Minibinder substitutions against urease subunit beta

The target is urease subunit beta from the Terrabacteria group.

Target sequence: MGHPVRPGEVIVASGPVRSNAGRDTVTVTVENTSDHVVYVTSHYHFMEVNRRLRFDRGAAYGRRLDIPPGSGVRWMPGEVREVSLMELGGGRRVFGFQGLVDGPLSPEAKARALDRARRRGFLDTEAL

Starting minibinder sequence: MAEIEVRVIFERQEDDEDGTQYVIELSARTPRGEPSVYGATRDDPERLFRELARFLLEEVLELQ

Folding the sequences together gives this model.
């Protein structure tokens, strides 16, 4: 049908993701403002996901879904879901995605990435 | 001389507006740590090879 990926469709063990203070995670509430199903896989740089998803993109910078590798989260049209995000590890560098960073995940790059996202219509809860 | 292991993981991301992207994790296990880099590409396999080569040279060679 219209869903290209089925395995790992649900992010956590059938429940909402919980934030744990000692696990270096953050929780964001994400609204799918589009009329399409949006799927986000576990290792996508969350700040750069589909522009029609509305959430705090600053909080998502340098993070991915805190779910098992290879799984994902699906938003139905108009759906609002709360998800837990964990830091991307390693050398803290990203390439590609939507081209908002394409380099080191530095504090300087964050400001530029958020500015690019806003200008390119990536919905954010941080309003003017 | 300790072993160095390099792993490449692909995930497929599909979106009506953004199209199909292949999401990639490049990671290594070295005596000094486990560096990683994350990316996504659509139809640019040359970029994938460049980023893999860069990762190997900067993360693996430097740690040796």
């Amino acid at each position: 049908m219209g869903h290209p990926v089925r395995p790992g469709e649900v992010i956590v063990a059938s429940g909402p993701v919980r934030s744990n203070a000692g696990r270096d995670t953050v929780t964001v509430t994400v609204e799918n403002t589009s009329d399409h199903v949006v799927y986000v896989t576990s290792h996508y740089h969350f700040m750069e996901v589909n522009r029609r998803l509305r959430f705090d993109r600053g909080a998502a910078y340098g993070r991915r879904l805190d779910i098992p590798p290879g799984s994902g989260v699906r938003w139905m049209p108009g759906e609002v879901r709360e998800v837990s995000l964990m830091e991307l590890g390693g050398g803290r560098r990203v390439f590609g995605f939507q081209g908002l960073v394409d380099g080191p995940l530095s504090p300087e790059a964050k400001a530029r990435a958020l500015d690019r996202a806003r200008r390119r219509g990536f919905l954010d809860t941080e309003a003017l | 001389m300790a072993e160095i292991e390099v792993r490449v993981i692909f995930e497929r991301q599909e979106d009506d507006e953004d199209g199909t992207q292949y999401v990639i994790e490049l990671s290594a296990r070295t005596p000094r740590g486990e560096p990683s880099v994350y990316g996504a590409t659509r139809d640019d396999p040359e970029r994938l090879f460049r980023e893999l080569a860069r990762f190997l040279l900067e993360e693996v060679l430097e740690l040796q």

All structures and binding effects here are computed predictions, and confirming them would take experiments.

Design 1 changes the starting binder by Q to N at position 13 and F to H at position 55, and is predicted to bind far more tightly. In the first strand, N13 keeps the glutamine's hydrogen bonds to the backbone of target Y39 and T41, and its shorter amide also bonds to the T41 side chain. On the helix, H55 rests against target F95, where F55 had no steady contact. Binder L52 also reaches F95 as R47 and E51 leave it, and binder E59 forms a salt bridge with target R93. Either substitution could be responsible, and both carry forward in the current lead.

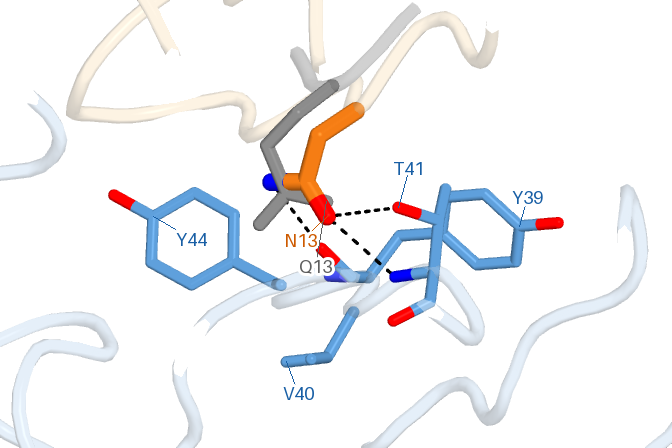
Q to N at position 13 beside target Y39, V40, T41 and Y44, with the old side chain in gray, the new one in orange and target residues in blue. Dashes in these pictures mark polar contacts in a single prediction; a bond that most other predictions lack is treated as absent in the text.

Design 2 adds D to V at position 18 and E to F at position 51, a pair predicted to be beneficial. The loop valine gives up the aspartate's hydrogen bond to target Q98, while nearby binder D16 and E17 gain polar contacts with target N50 and R51. On the helix, F51 meets target F95, which E51 no longer touched steadily. Covering that aromatic ring plausibly helps, though the effects are not separated. This becomes the current lead.

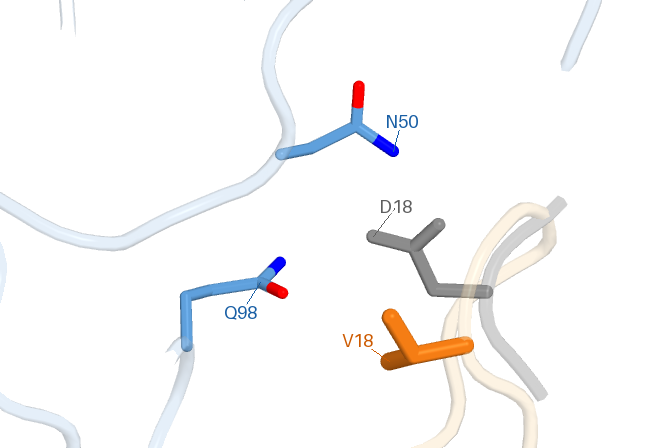
D to V at position 18, with target N50 and Q98.

Design 3, with P to Y at position 35 and F to Y at position 51, is expected to be a weaker binder than the current lead. Y51 still lies against target F95, and Y35 only grazes target G90 and G91, as the proline did. However, binder S36 loses its hydrogen bonds to the backbone of target G89 and G90. Replacing the rigid proline may loosen the start of the third strand. Neither change is kept.

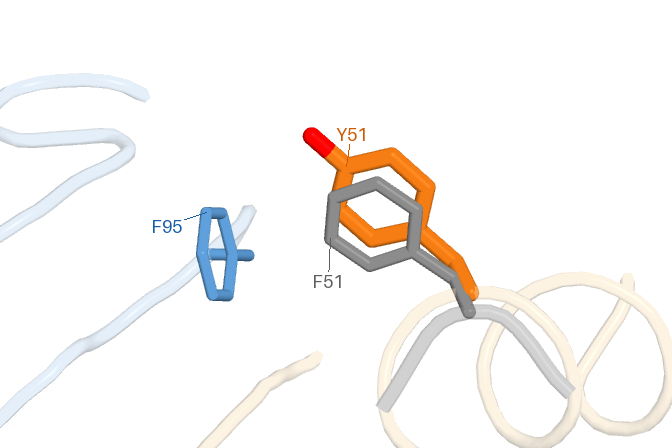
F to Y at position 51, with target F95.

Design 4 combines P to V at position 35 with E to A at position 59 and is predicted to bind worse. Alanine cannot keep the helix's salt bridge to target R93, although binder E62 takes up that pairing. V35 adds no contact, and binder S36 again loses its bond to target G89, consistent with a supporting role for the proline. The current lead stays.

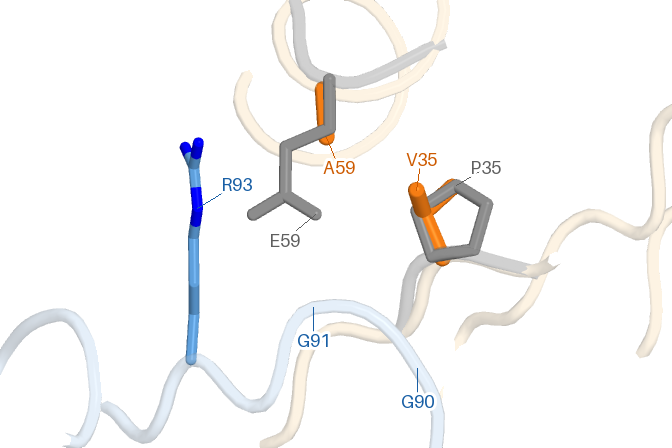
E to A at position 59 and P to V at position 35, with target G90, G91 and R93 and the old binder laid onto the new pose.

Design 5 makes R to T at position 7 and D to P at position 16, and is predicted to be neutral. Position 7, in the first strand, has no steady target contact either way. In the loop, P16 stays against target H36 but cannot make the aspartate's hydrogen bond to target N50, which suggests that bond is dispensable. The pair is not adopted.

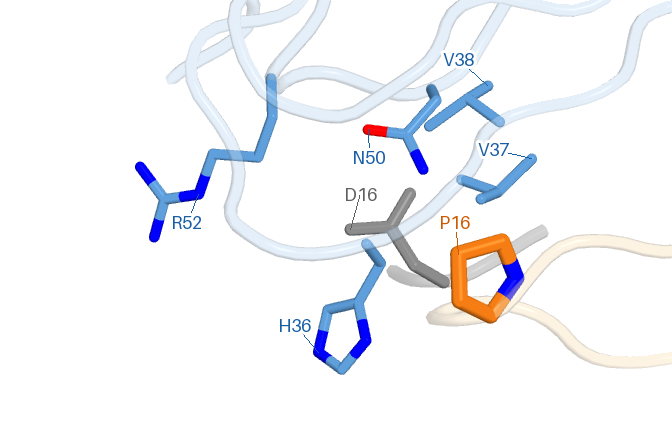
D to P at position 16, with target H36, V37, V38, N50 and R52.

Design 6 has F to V at position 10 and E to A at position 46, and scores about level with the current lead. Neither the strand position nor the helix position holds a contact with the target before or after, so smaller side chains leave the interface much as it was. The current lead is unchanged.

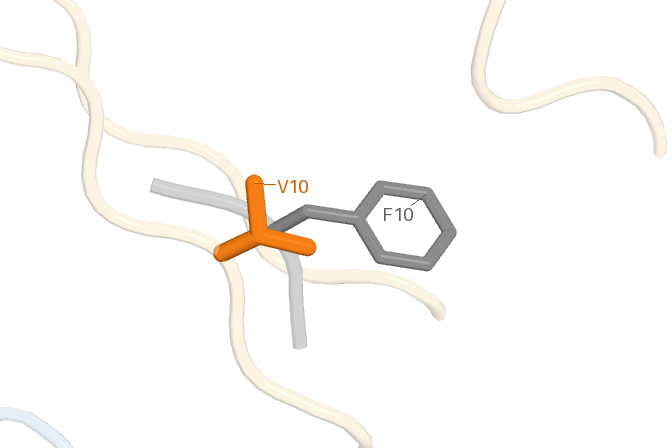
F to V at position 10, with no target residue close enough to draw.

Design 7 brings together D to P at position 16, E to M at position 25 and L to R at position 61, and is predicted to bind more tightly. P16 behaves as in design 5. In the second strand, M25 drops the glutamate's hydrogen bond to target H43 but still lies against it, and a flexible, nonpolar side chain may suit that ring better. Binder E11 gains a bond to the backbone of target S42. R61 makes no steady target contact, though an indirect effect on the helix is possible. All three substitutions enter the current lead.

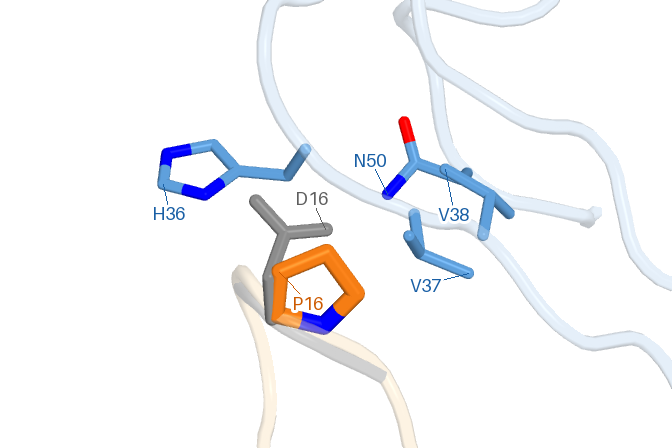
D to P at position 16, with target H36, V37, V38 and N50 and the old binder laid onto the new pose.

Design 8 pairs F to V at position 10 with T to V at position 41 and is predicted to be deleterious. Neither binder position touches the target steadily, yet binder S36 loses hydrogen bonds to target G90 and G91. Since V10 was tolerated in design 6, suspicion falls on V41 in the third strand, but its contacts offer no explanation. Both are dropped.

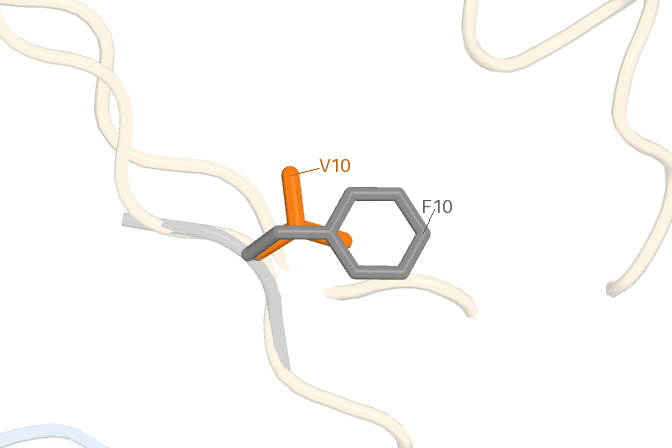
F to V at position 10, with no target residue within drawing range.

In design 9, R to T at position 7 and L to I at position 26 leave predicted binding about the same. Both strand positions remain without steady target contacts, and a new hydrogen bond from binder E11 to target S42 brings no evident benefit. The current lead stays.

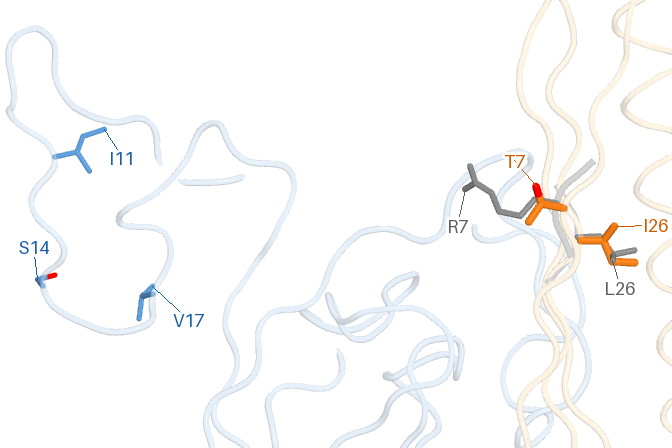
R to T at position 7 and L to I at position 26, with target I11, S14 and V17.

Design 10 carries R to K at position 7, D to N at position 15 and P to H at position 16, and is expected to be a much weaker binder. K7 stays off the interface. N15 keeps the hydrogen bond to target N50 but fits less closely against it, while H16 gains a hydrogen bond to target H36. These modest shifts do not explain so large a drop. Losing both the aspartate's charge and the proline's rigidity may unsettle the loop. None is kept.

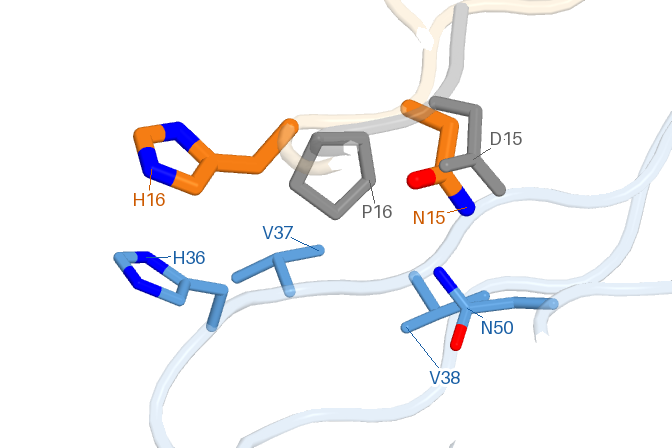
P to H at position 16 and D to N at position 15, with target H36, V37, V38 and N50.

Design 11, with P to S at position 16 and F to M at position 51, scores below the current lead. S16 still touches target H36 and M51 still touches target F95, so the contacts do not identify a cause. Both replacements are more flexible and may be costlier to hold in place. The design is set aside.

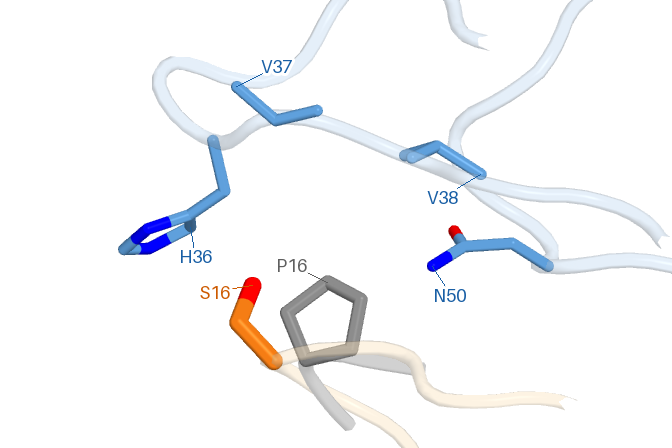
P to S at position 16, with target H36, V37, V38 and N50.

Design 12 introduces V to W at position 6 and S to W at position 36, and is predicted to bind far more weakly. W6 has no steady target contact. S36 bonded to the backbone of target G89, G90 and G91, whereas W36 only brushes that loop. The binder shifts, and its Y38 loses contact with target H43, L88 and G89. The glycine loop appears to suit a small hydroxyl side chain better than a bulky ring, although W6 could also disturb the fold. Neither is retained.

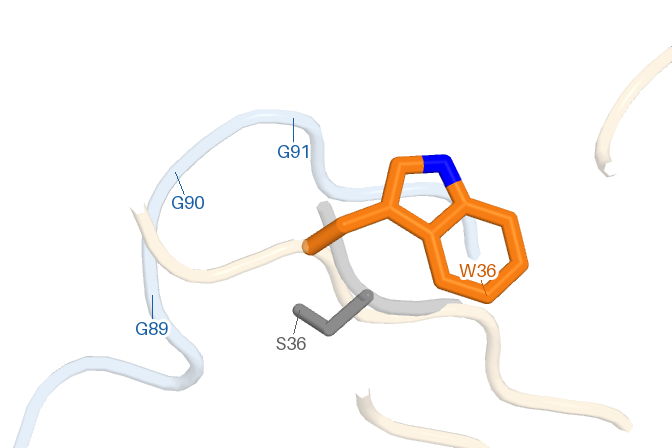
S to W at position 36, with target G89, G90 and G91.

Design 13 makes E to I at position 5, V to N at position 23 and G to A at position 39, and is predicted to be strongly deleterious. I5 is off the interface, and A39 adds contact with target F95. In the second strand, V23 sat against target H43, Y44 and F97. N23 bonds to target T41 but leaves H43 and F97, and binder E11 loses a hydrogen bond to H43. A polar amide probably suits this aromatic cluster poorly, though the added methyl at 39 may contribute. The current lead stands.

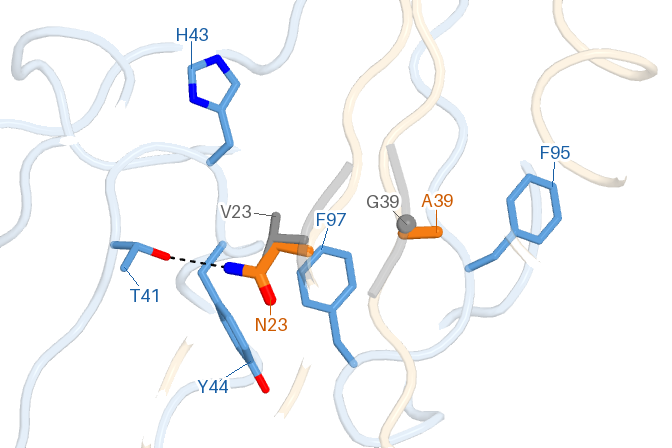
V to N at position 23 and G to A at position 39, with target T41, H43, Y44, F95 and F97.

Design 14 combines E to D at position 5, Y to N at position 38 and F to L at position 51, with little predicted change in binding. D5 remains off the interface, and L51 keeps contact with target F95. In the third strand, N38 loses the tyrosine's contacts with target H43, G89 and R93, but still touches L88 and F97 and pairs with the F95 backbone. Neither binder ring seems essential in this combination. The changes are not adopted.

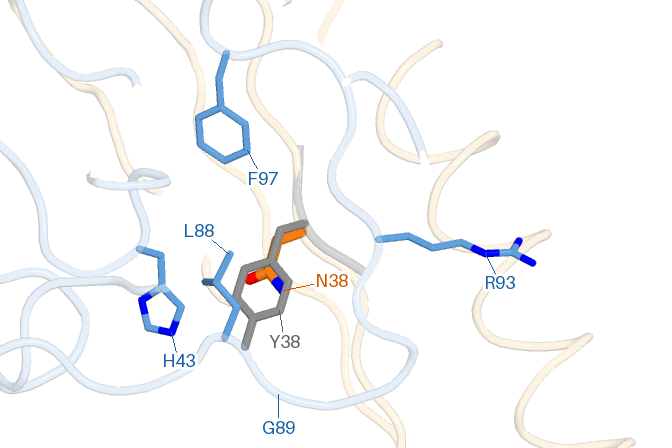
Y to N at position 38, with target H43, L88, G89, R93 and F97.

Design 15 has R to I at position 7, V to Y at position 37 and Y to R at position 38, and is predicted to bind worse. I7 only skims target I11, and Y37 reaches target F95. R38 bonds to the backbone of target G89 and R93, but leaves H43 and loses the backbone-to-backbone pairing with R93. Design 14 tolerated similar losses, so positive charge among target L88, V94 and F97, or bulk at 37, is a likelier cause. All three are dropped.

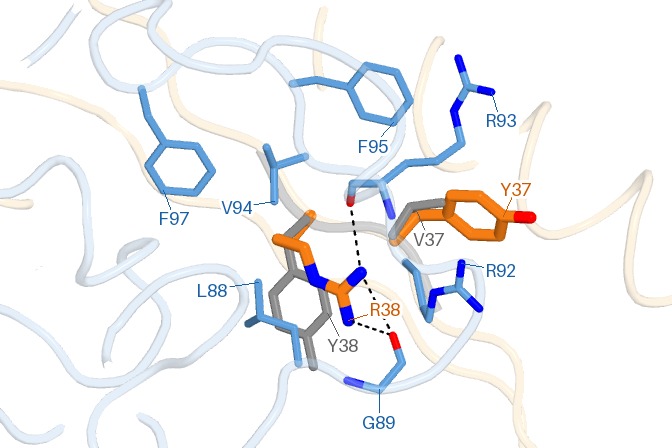
Y to R at position 38 and V to Y at position 37, with target L88, G89, R92, R93, V94, F95 and F97.

Design 16, with E to S at position 11, R to E at position 12 and L to V at position 52, is expected to be a weaker binder. In the first strand, E11 formed hydrogen bonds with target T41 and H43 and the backbone of S42, H43 and G70. The short serine keeps only the T41 bond. Position 12 stays marginal, and on the helix V52 no longer reaches target F95. Either shortened side chain could explain the result, and the current lead remains.

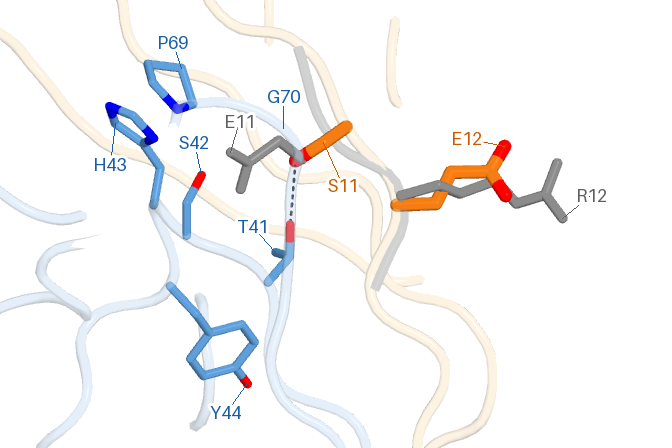
E to S at position 11 and R to E at position 12, with target T41, S42, H43, Y44, P69 and G70.

Design 17 makes E to V at position 5 and Y to H at position 38, and is predicted to be neutral. V5 has no steady target contact. H38 loses target H43, G89 and F97, but keeps L88 and the backbone pairing with R93 and F95. As with N38, a smaller side chain seems acceptable here. The pair is not kept.

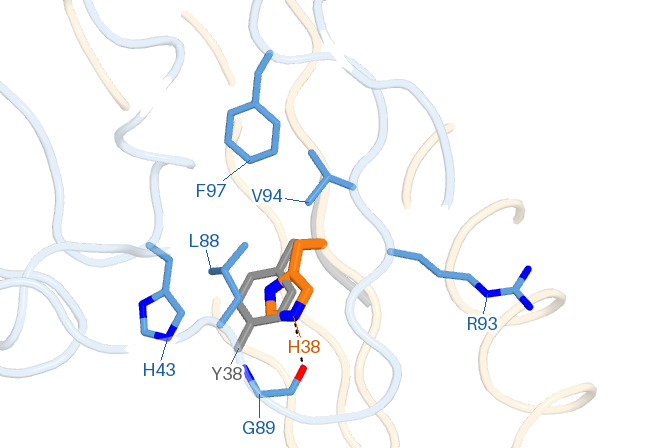
Y to H at position 38, with target H43, L88, G89, R93, V94 and F97.

The best overall is design 7, which is predicted to bind far more tightly than the starting binder and has a confidently modelled interface. It differs from the start by N13, P16, V18, M25, F51, H55 and R61.

Final sequence: MAEIEVRVIFERNEDPEVGTQYVIMLSARTPRGEPSVYGATRDDPERLFRFLARHLLEEVRELQ

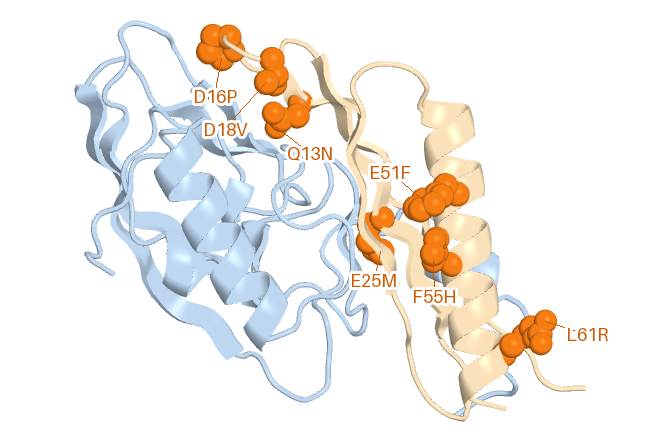
The whole final complex, with the target in pale blue, the binder in pale orange and side chains that differ from the start as orange spheres.

The predictions favor a binder whose third strand pairs with the backbone of target R93, F95 and F97 through positions 38 and 40. Binder 38 accepts Y, H or N, and a small polar S36, preceded by P35, suits the target's glycine loop. Around target T41 and H43, the favored arrangement is a long hydrogen-bond acceptor at binder 11 and a short amide at 13, with nonpolar V23 and M25 against the neighboring rings. On the helix, F51, L52 and H55 cover target F95 while E59 pairs with target R93. In the loop, D15 and P16 meet target N50 and H36.

The predictions disfavor designs with bulk at binder 36, a polar residue at 23, shortened side chains at 11 and 52, Y37 with R38, or a replacement for either proline. Because every substitution came with others, these individual preferences remain inferences.